Designing a minibinder against cysteine dioxygenase

The target is cysteine dioxygenase from Bacillaceae.

Target sequence: MKLIESIKRIFDNIPSYEDVHLVQAVQDLNLTIEDISEYVVEPKELEYGRKVMYKSKDVEVIVVHLPSMAKTLIHDHGVSSGCILIVEGHVLNVLYQLKDKEPCPIYNQAQGFAKNDFFLVKKDTIHMMYNPSTSPTITFHVYSPPLKGGTVYHPPAK

Starting binder sequence: DEEDEDKKEIIELMKEVVEVLEKEDLDEEVDLDKIKDLVEKYAKKKKLPRYSAPAVFIIRMVVELFMDDPNIRNHIELLKEAIKVLER

Predicted structure:
Amino acid sequence: MKLIESIKRIFDNIPSYEDVHLVQAVQDLNLTIEDISEYVVEPKELEYGRKVMYKSKDVEVIVVHLPSMAKTLIHDHGVSSGCILIVEGHVLNVLYQLKDKEPCPIYNQAQGFAKNDFFLVKKDTIHMMYNPSTSPTITFHVYSPPLKGGTVYHPPAK
Amino acid sequence: DEEDEDKKEIIELMKEVVEVLEKEDLDEEVDLDKIKDLVEKYAKKKKLPRYSAPAVFIIRMVVELFMDDPNIRNHIELLKEAIKVLER
């Protein structure tokens, strides 16, 4: 069975799109790097590659490629929550929080994840993903609802 | 079974930076010139190119990524978490 058919079968039939069901659905896929290799793209404008693998009314599935030492922008996910699986490599998930009514979020904590780990993002989560290694990192993201908007945050100049 | 040589170098550099930062007063601001000097000394000592992975990593973690954050403890925590994940 092709991976897209498995994704559709599993994610179209989960009881709800709450975190526990997203996690279980991702685990049920039993992903390997070979399963998603054709969706691993090179960066273009950003430091990382990004390819939508599947999108329905309820979920959006994305493969991210963070080359050695690459980072994402500091961002949130609008109204969406998500489950992120490390398919290959290492990542630091760096979390930020807004202080009172300040427009610039401040560092809160960092969490390290390696192959076969997963972590959650909530709609309030502001984070940045960083590959601290010399090897590529490949992550598999499931968001519900599909991503629509979100805010990118920039640290103060200098 | 053997650790990646590049991975070992990155871990060693991170541990050296942690040692330097831990000698500072933990309430003191991080001095970017001191960190740049550390990266330059490491690159010269190991005969690494200026833009090697270890040098890029330090510049990104201290200068670019986090980082006018003046709290030295946040930099130490981030480096320690990076070491921990790479040792897995």

All structures here are computed, and every verdict on binding is a prediction from a modeled interface, not a measurement.

1. The starting design, the first parent, receives E3K/E64D/V85A. Binder E3 and E64 have no steady target contact, while V85 on helix 4 rests against target G112 and F113. The candidate scores level with the parent and is not kept. K3 and D64 only graze the target. A85 retains both of valine's partners and makes a backbone hydrogen bond to target H90, suggesting that a small side chain is enough here.

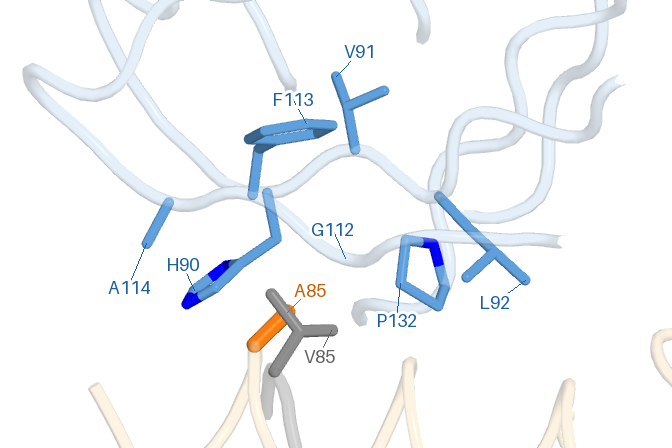
V85A near target H90, G112 and F113, with the old side chain gray, the new one orange and target residues blue. Only one of the repeated predictions is pictured each time, with dashes for its possible hydrogen bonds; the discussion ignores those that don't recur across predictions.

2. Next comes A53V/D69Q/E77P/L78S. Binder A53 and D69 only skim the target, E77 hydrogen-bonds to target Y107, and L78 lies against target L92. The model finds this candidate far less likely to bind, so the parent stays. V53 and Q69 reach target M69 and I106, but P77 loses steady contact and S78 trades L92 for Y107. Proline may disturb helix 4, and serine offers a leucine little nonpolar surface.

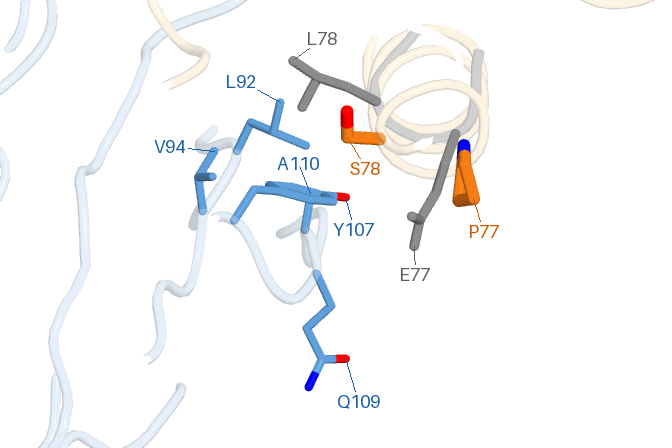
L78S and E77P beside target L92, Y107 and Q109.

3. In F66Y/N74L/E77R, the outgoing F66 brushes target Y96, N74 leans on target Y107, and E77 hydrogen-bonds to that same tyrosine. The swaps are predicted to weaken binding and are dropped. Y66 has no steady partner, L74 still meets Y107, and R77 only grazes it. Arginine cannot accept a hydrogen bond as glutamate does, which may explain the decline.

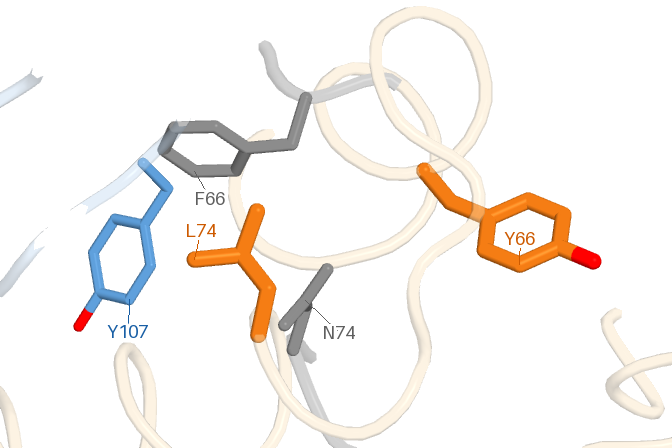
F66Y and N74L near target Y107, with the old binder laid onto the new pose.

4. F57L/L65W/V85I changes three nonpolar binder residues. F57 covers target M69, Y130 and P132, L65 meets target M128 and Y130, and V85 sits on target G112 and F113. Predicted binding is essentially unchanged, and the parent remains. L57 gives up Y130, I85 gives up F113, and W65 finds only the partners leucine had. These positions appear to tolerate some reshaping of their nonpolar side chains.

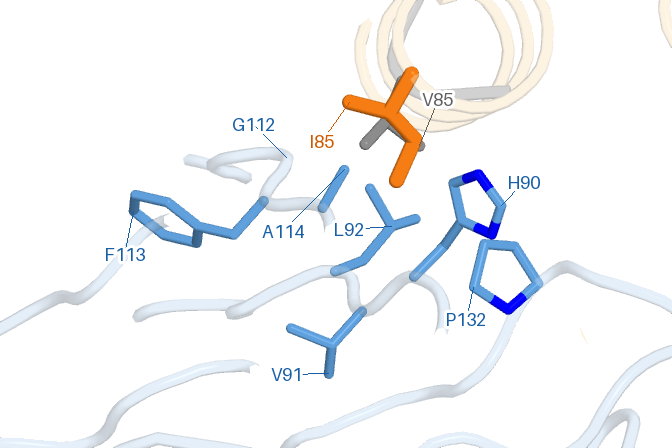
V85I beside target H90, G112 and F113.

5. Consider F66N/N74P/E81S/V85Q. Binder F66 is at the fringe of target Y96, N74 touches target Y107, and V85 touches target G112 and F113. E81 spans target L92, A110, Q111 and G112, hydrogen-bonding to the G112 backbone. The candidate scores far below the parent and is discarded. With no reliable pose, its contacts cannot be read. A proline in helix 4, a shortened side chain at 81 and a polar one at 85 are all plausible causes.

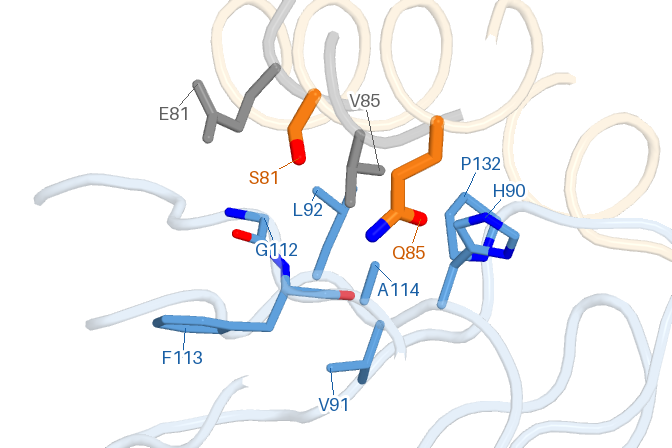
V85Q and E81S near target L92, G112 and F113, with the variant laid onto the parent's pose.

6. D6I/I10M/A82V involves helices 1 and 4. Binder D6 contacts target T134, I10 contacts target M69 and T134, and A82 contacts target L92. By the model, this candidate is more likely to bind, and it becomes the parent. I6 stays on T134, M10 keeps only M69, and V82 stays on L92, while binder R88 picks up target A114. Extra nonpolar surface at 6 and 82 may help, though no single swap can be credited.

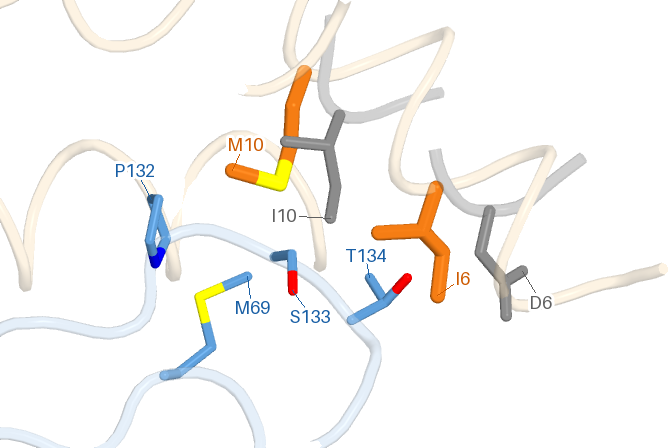
I10M and D6I beside target M69, P132 and T134.

7. The new parent receives D68E/E77N/V82L/L86F. Its D68 forms a salt bridge with target K158 and its E77 hydrogen-bonds to target Y107. V82 rests on target L92, and L86 on target P132 and S133. Binding is predicted to weaken sharply, and the swaps are set aside. L82 adds P132 and F86 keeps leucine's partners, but N77 loses steady contact. E68 exchanges its salt bridge for a place near target E102, where like charges probably repel.

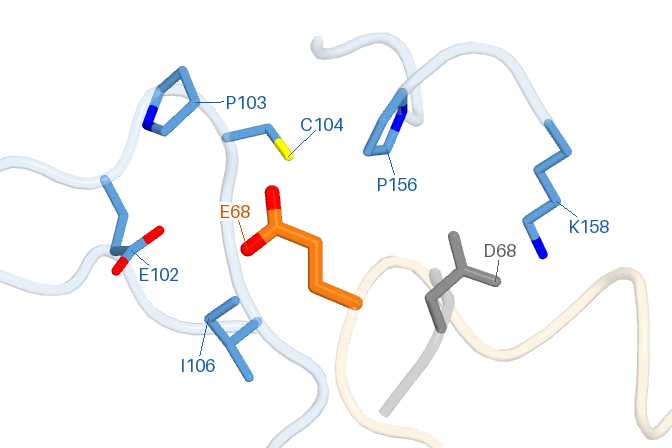
D68E among target E102, C104, I106, P156 and K158.

8. F66Y/D69V/E77D alters three binder residues around target Y107: F66 lies against it, D69 brushes it, and E77 hydrogen-bonds to it. The result scores about the same as the parent, which is retained. Y66 loses steady contact, V69 settles against Y107, and D77 preserves the hydrogen bond. A shorter acid evidently can do glutamate's job. F66Y also appeared in candidate 3, so that decline more likely came from N74L or E77R.

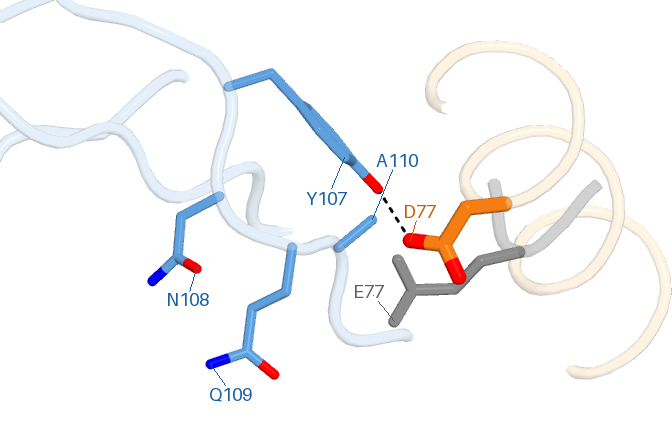
E77D beside target Y107 and Q109.

9. Now take M67E/D68E/L78M. Binder M67 touches target I74, Y96, C104 and P155, D68 pairs with target K158, and L78 now only skims target L92, Y107 and A110. These swaps are predicted to strengthen binding, giving a new parent. The pose shifts. E67 and E68 both form salt bridges with target K71, E68 also hydrogen-bonds to Y96 and meets target M128, and M78 lies against L92 and Y107. D68E was also in candidate 7, so its value probably depends on a pose that offers it a lysine.

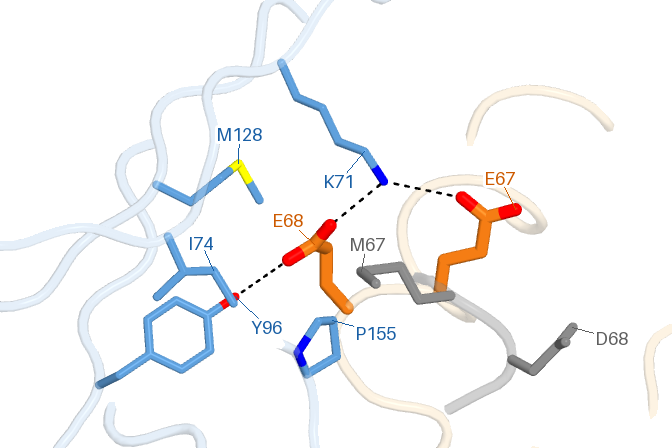
M67E and D68E near target K71, Y96 and M128, with the old binder laid onto the new pose.

10. M61Y/E77I/R88M follows. Binder M61 covers target M69, Y130 and P132, E77 hydrogen-bonds to target Y107, and R88 forms a salt bridge with target D117. The candidate falls far below the parent in score and is not carried forward. Y61 keeps only Y130, I77 has no steady contact, and M88 lies on target F113 and A114. That new nonpolar contact apparently cannot repay two lost polar links and reduced coverage at 61.

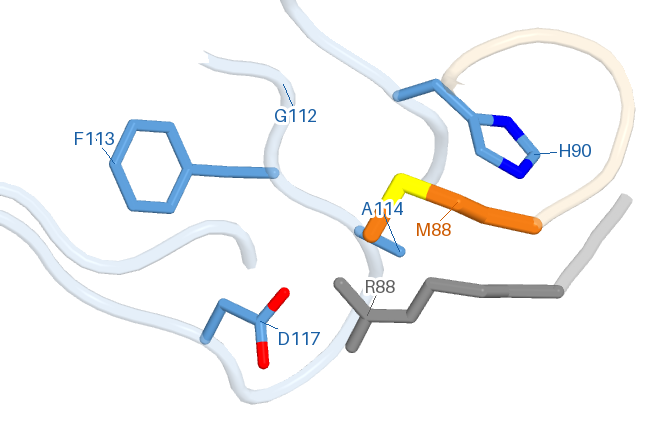
R88M beside target F113, A114 and D117.

11. The swaps are F57L/E64Y/E67D/V85E. Binder F57 touches target M69 and T134. E64 and E67 both pair with target K71, with E64 also lying on target Y130 and near target E47. V85 sits against target H90, G112, F113 and A114. This candidate is much less likely to bind, by the model, and the parent stands. No dependable pose emerges. F57L was tolerated in candidate 4, so suspicion falls more on the changes around K71 or on a charge in valine's snug site.

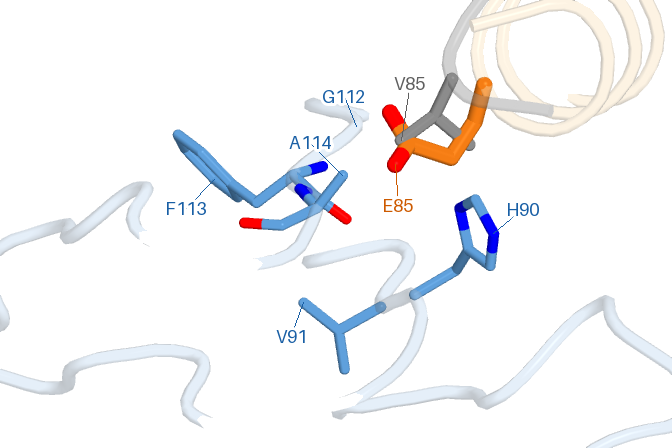
V85E near target H90, G112, F113 and A114.

12. In E68Y/E77M/M78W, binder E68 starts out bonded to target K71 and Y96 and touching target M128. E77 hydrogen-bonds to target Y107, and M78 spans target L92 and Y107. A large weakening of binding is predicted, so nothing is kept. Y68 lies against target I74, Y96 and P155 without the salt bridge, M77 loses steady contact, and W78 holds only L92. Y107 thus loses two partners, a likely part of the cost.

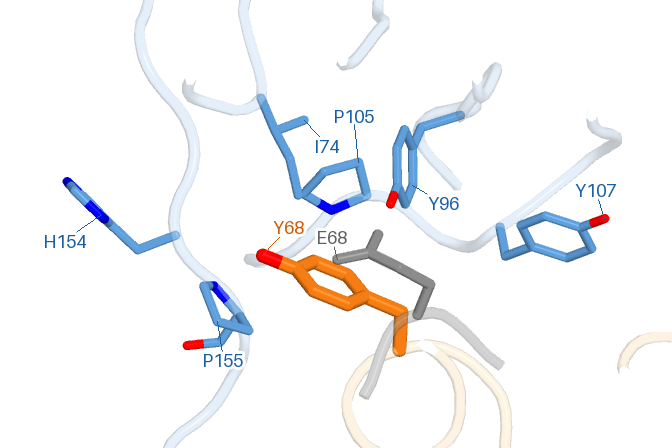
E68Y among target I74, Y96 and P155, with the old binder laid onto the new pose.

13. E64I/D69S removes two binder acids. E64 pairs with target K71 and touches target Y130 but sits near the like charge of target E47, while D69 rests on target Y107. The candidate scores above the parent and replaces it. I64 keeps Y130, and S69 keeps Y107. Relief of repulsion from E47 may outweigh the lost salt bridge, especially as binder E67 and E68 still pair with K71.

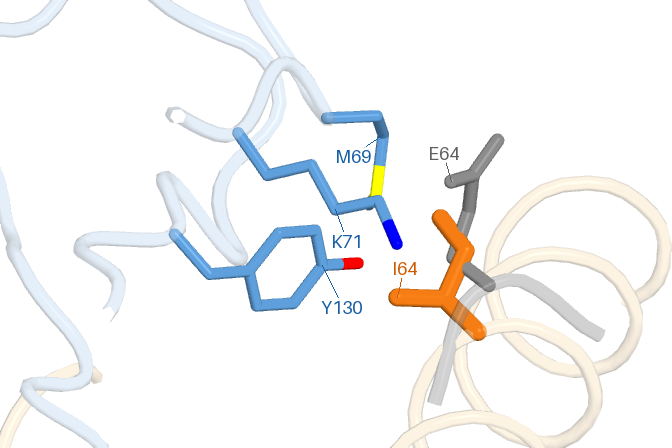
E64I beside target M69, K71 and Y130.

14. This parent receives E2S/M61I/I64D/V85A. Binder E2 has no steady contact, M61 touches target Y130 and P132, I64 touches Y130, and V85 meets target H90, G112, F113 and A114. The model rates the candidate more likely to bind, and it is adopted. S2 stays free, I61 moves to target M69, and A85 keeps G112 and F113. D64 hydrogen-bonds to Y130 and makes a backbone hydrogen bond with target K71, while binder K7 gains one to H90. These bonds may explain the gain, but D64 and A85 brought none in candidate 1, so context seems to matter.

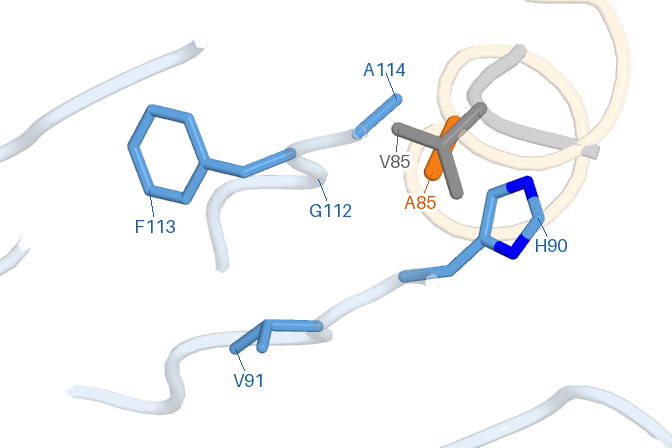
V85A against target G112 and F113, near H90.

15. I61W/M78Y introduces two aromatic rings. Binder I61 rests on target M69, and M78 on target L92 and Y107. The pair is predicted to weaken binding greatly and is rejected. The model finds no convincing pose. Crowding is a reasonable guess, since rings at these positions also accompanied steep declines in candidates 10 and 12.

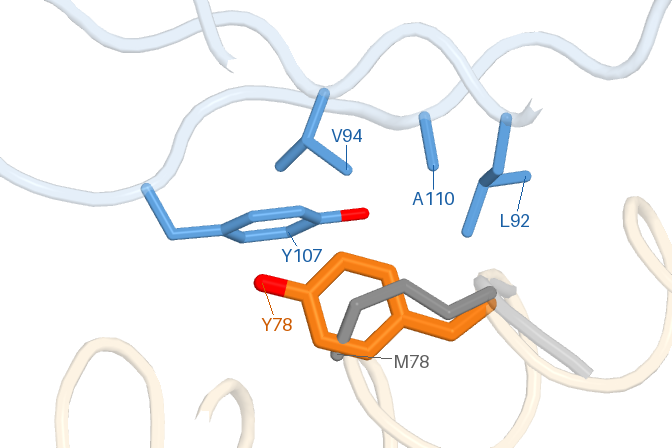
M78Y near target L92, V94 and Y107.

16. F57N/D64V/E68Q replaces binder F57, which touches target M69 and T134, D64, which bonds to target K71 and Y130, and E68, which bonds to target K71 and Y96. The score hardly moves, and the parent stays. N57 keeps M69, V64 still touches Y130, and Q68 retains the Y96 hydrogen bond without the salt bridge. Binder I61 gains target Y130 and P132, perhaps offsetting the lost polar links.

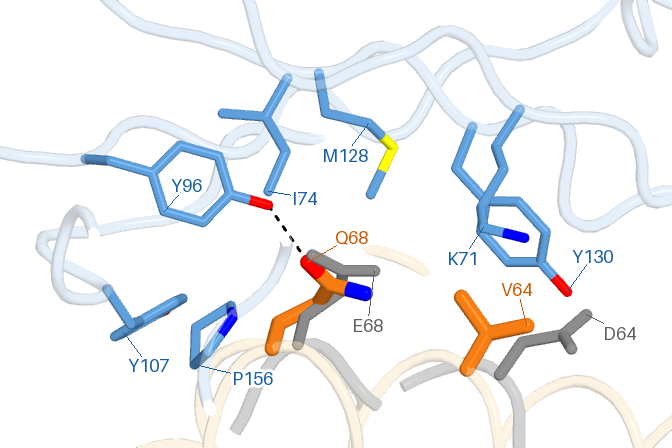
E68Q and D64V near target K71, Y96, M128 and Y130.

The best design is candidate 14, which also carries the swaps from candidates 6, 9 and 13. It scores far above the start, with a confidently predicted interface.

Final binder sequence: DSEDEIKKEMIELMKEVVEVLEKEDLDEEVDLDKIKDLVEKYAKKKKLPRYSAPAVFIIRIVVDLFEESPNIRNHIEMLKEVIKALER

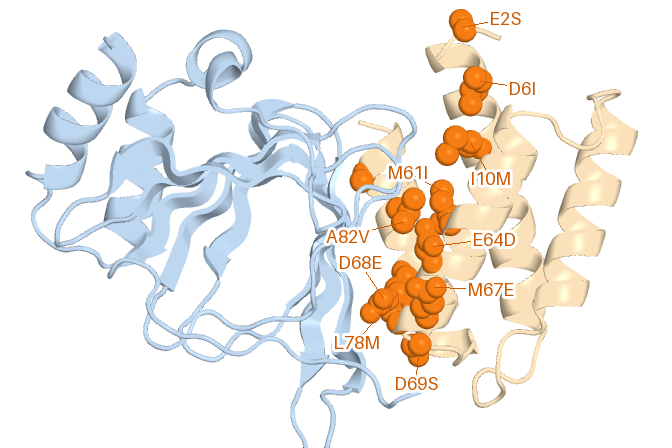
The whole final complex, with the target pale blue, the binder pale orange and side chains that differ from the start as orange spheres.

Because swaps came in groups, the preferences of single positions are inferences. On binder helix 4, the predictions favor an acid at 77 to hydrogen-bond with target Y107: every other replacement tried came with a decline. They favor methionine at 78 and valine at 82 against target L92, and a compact nonpolar residue at 85 against target G112 and F113. Binder E81, bonded to the G112 backbone, and R88, paired with target D117, are best left in place.

On binder helix 3, the predictions favor methionine or isoleucine at 61, near target M69 and Y130, and glutamates at 67 and 68 facing target K71. Glutamine at 68, which keeps the bond to target Y96, appears tolerated. Position 64 accepts aspartate, isoleucine or valine against target Y130.

The predictions disfavor aromatic rings at binder 61, 64, 68 and 78, proline in helix 4, long polar side chains at 85, and acids placed close to target E47 or E102.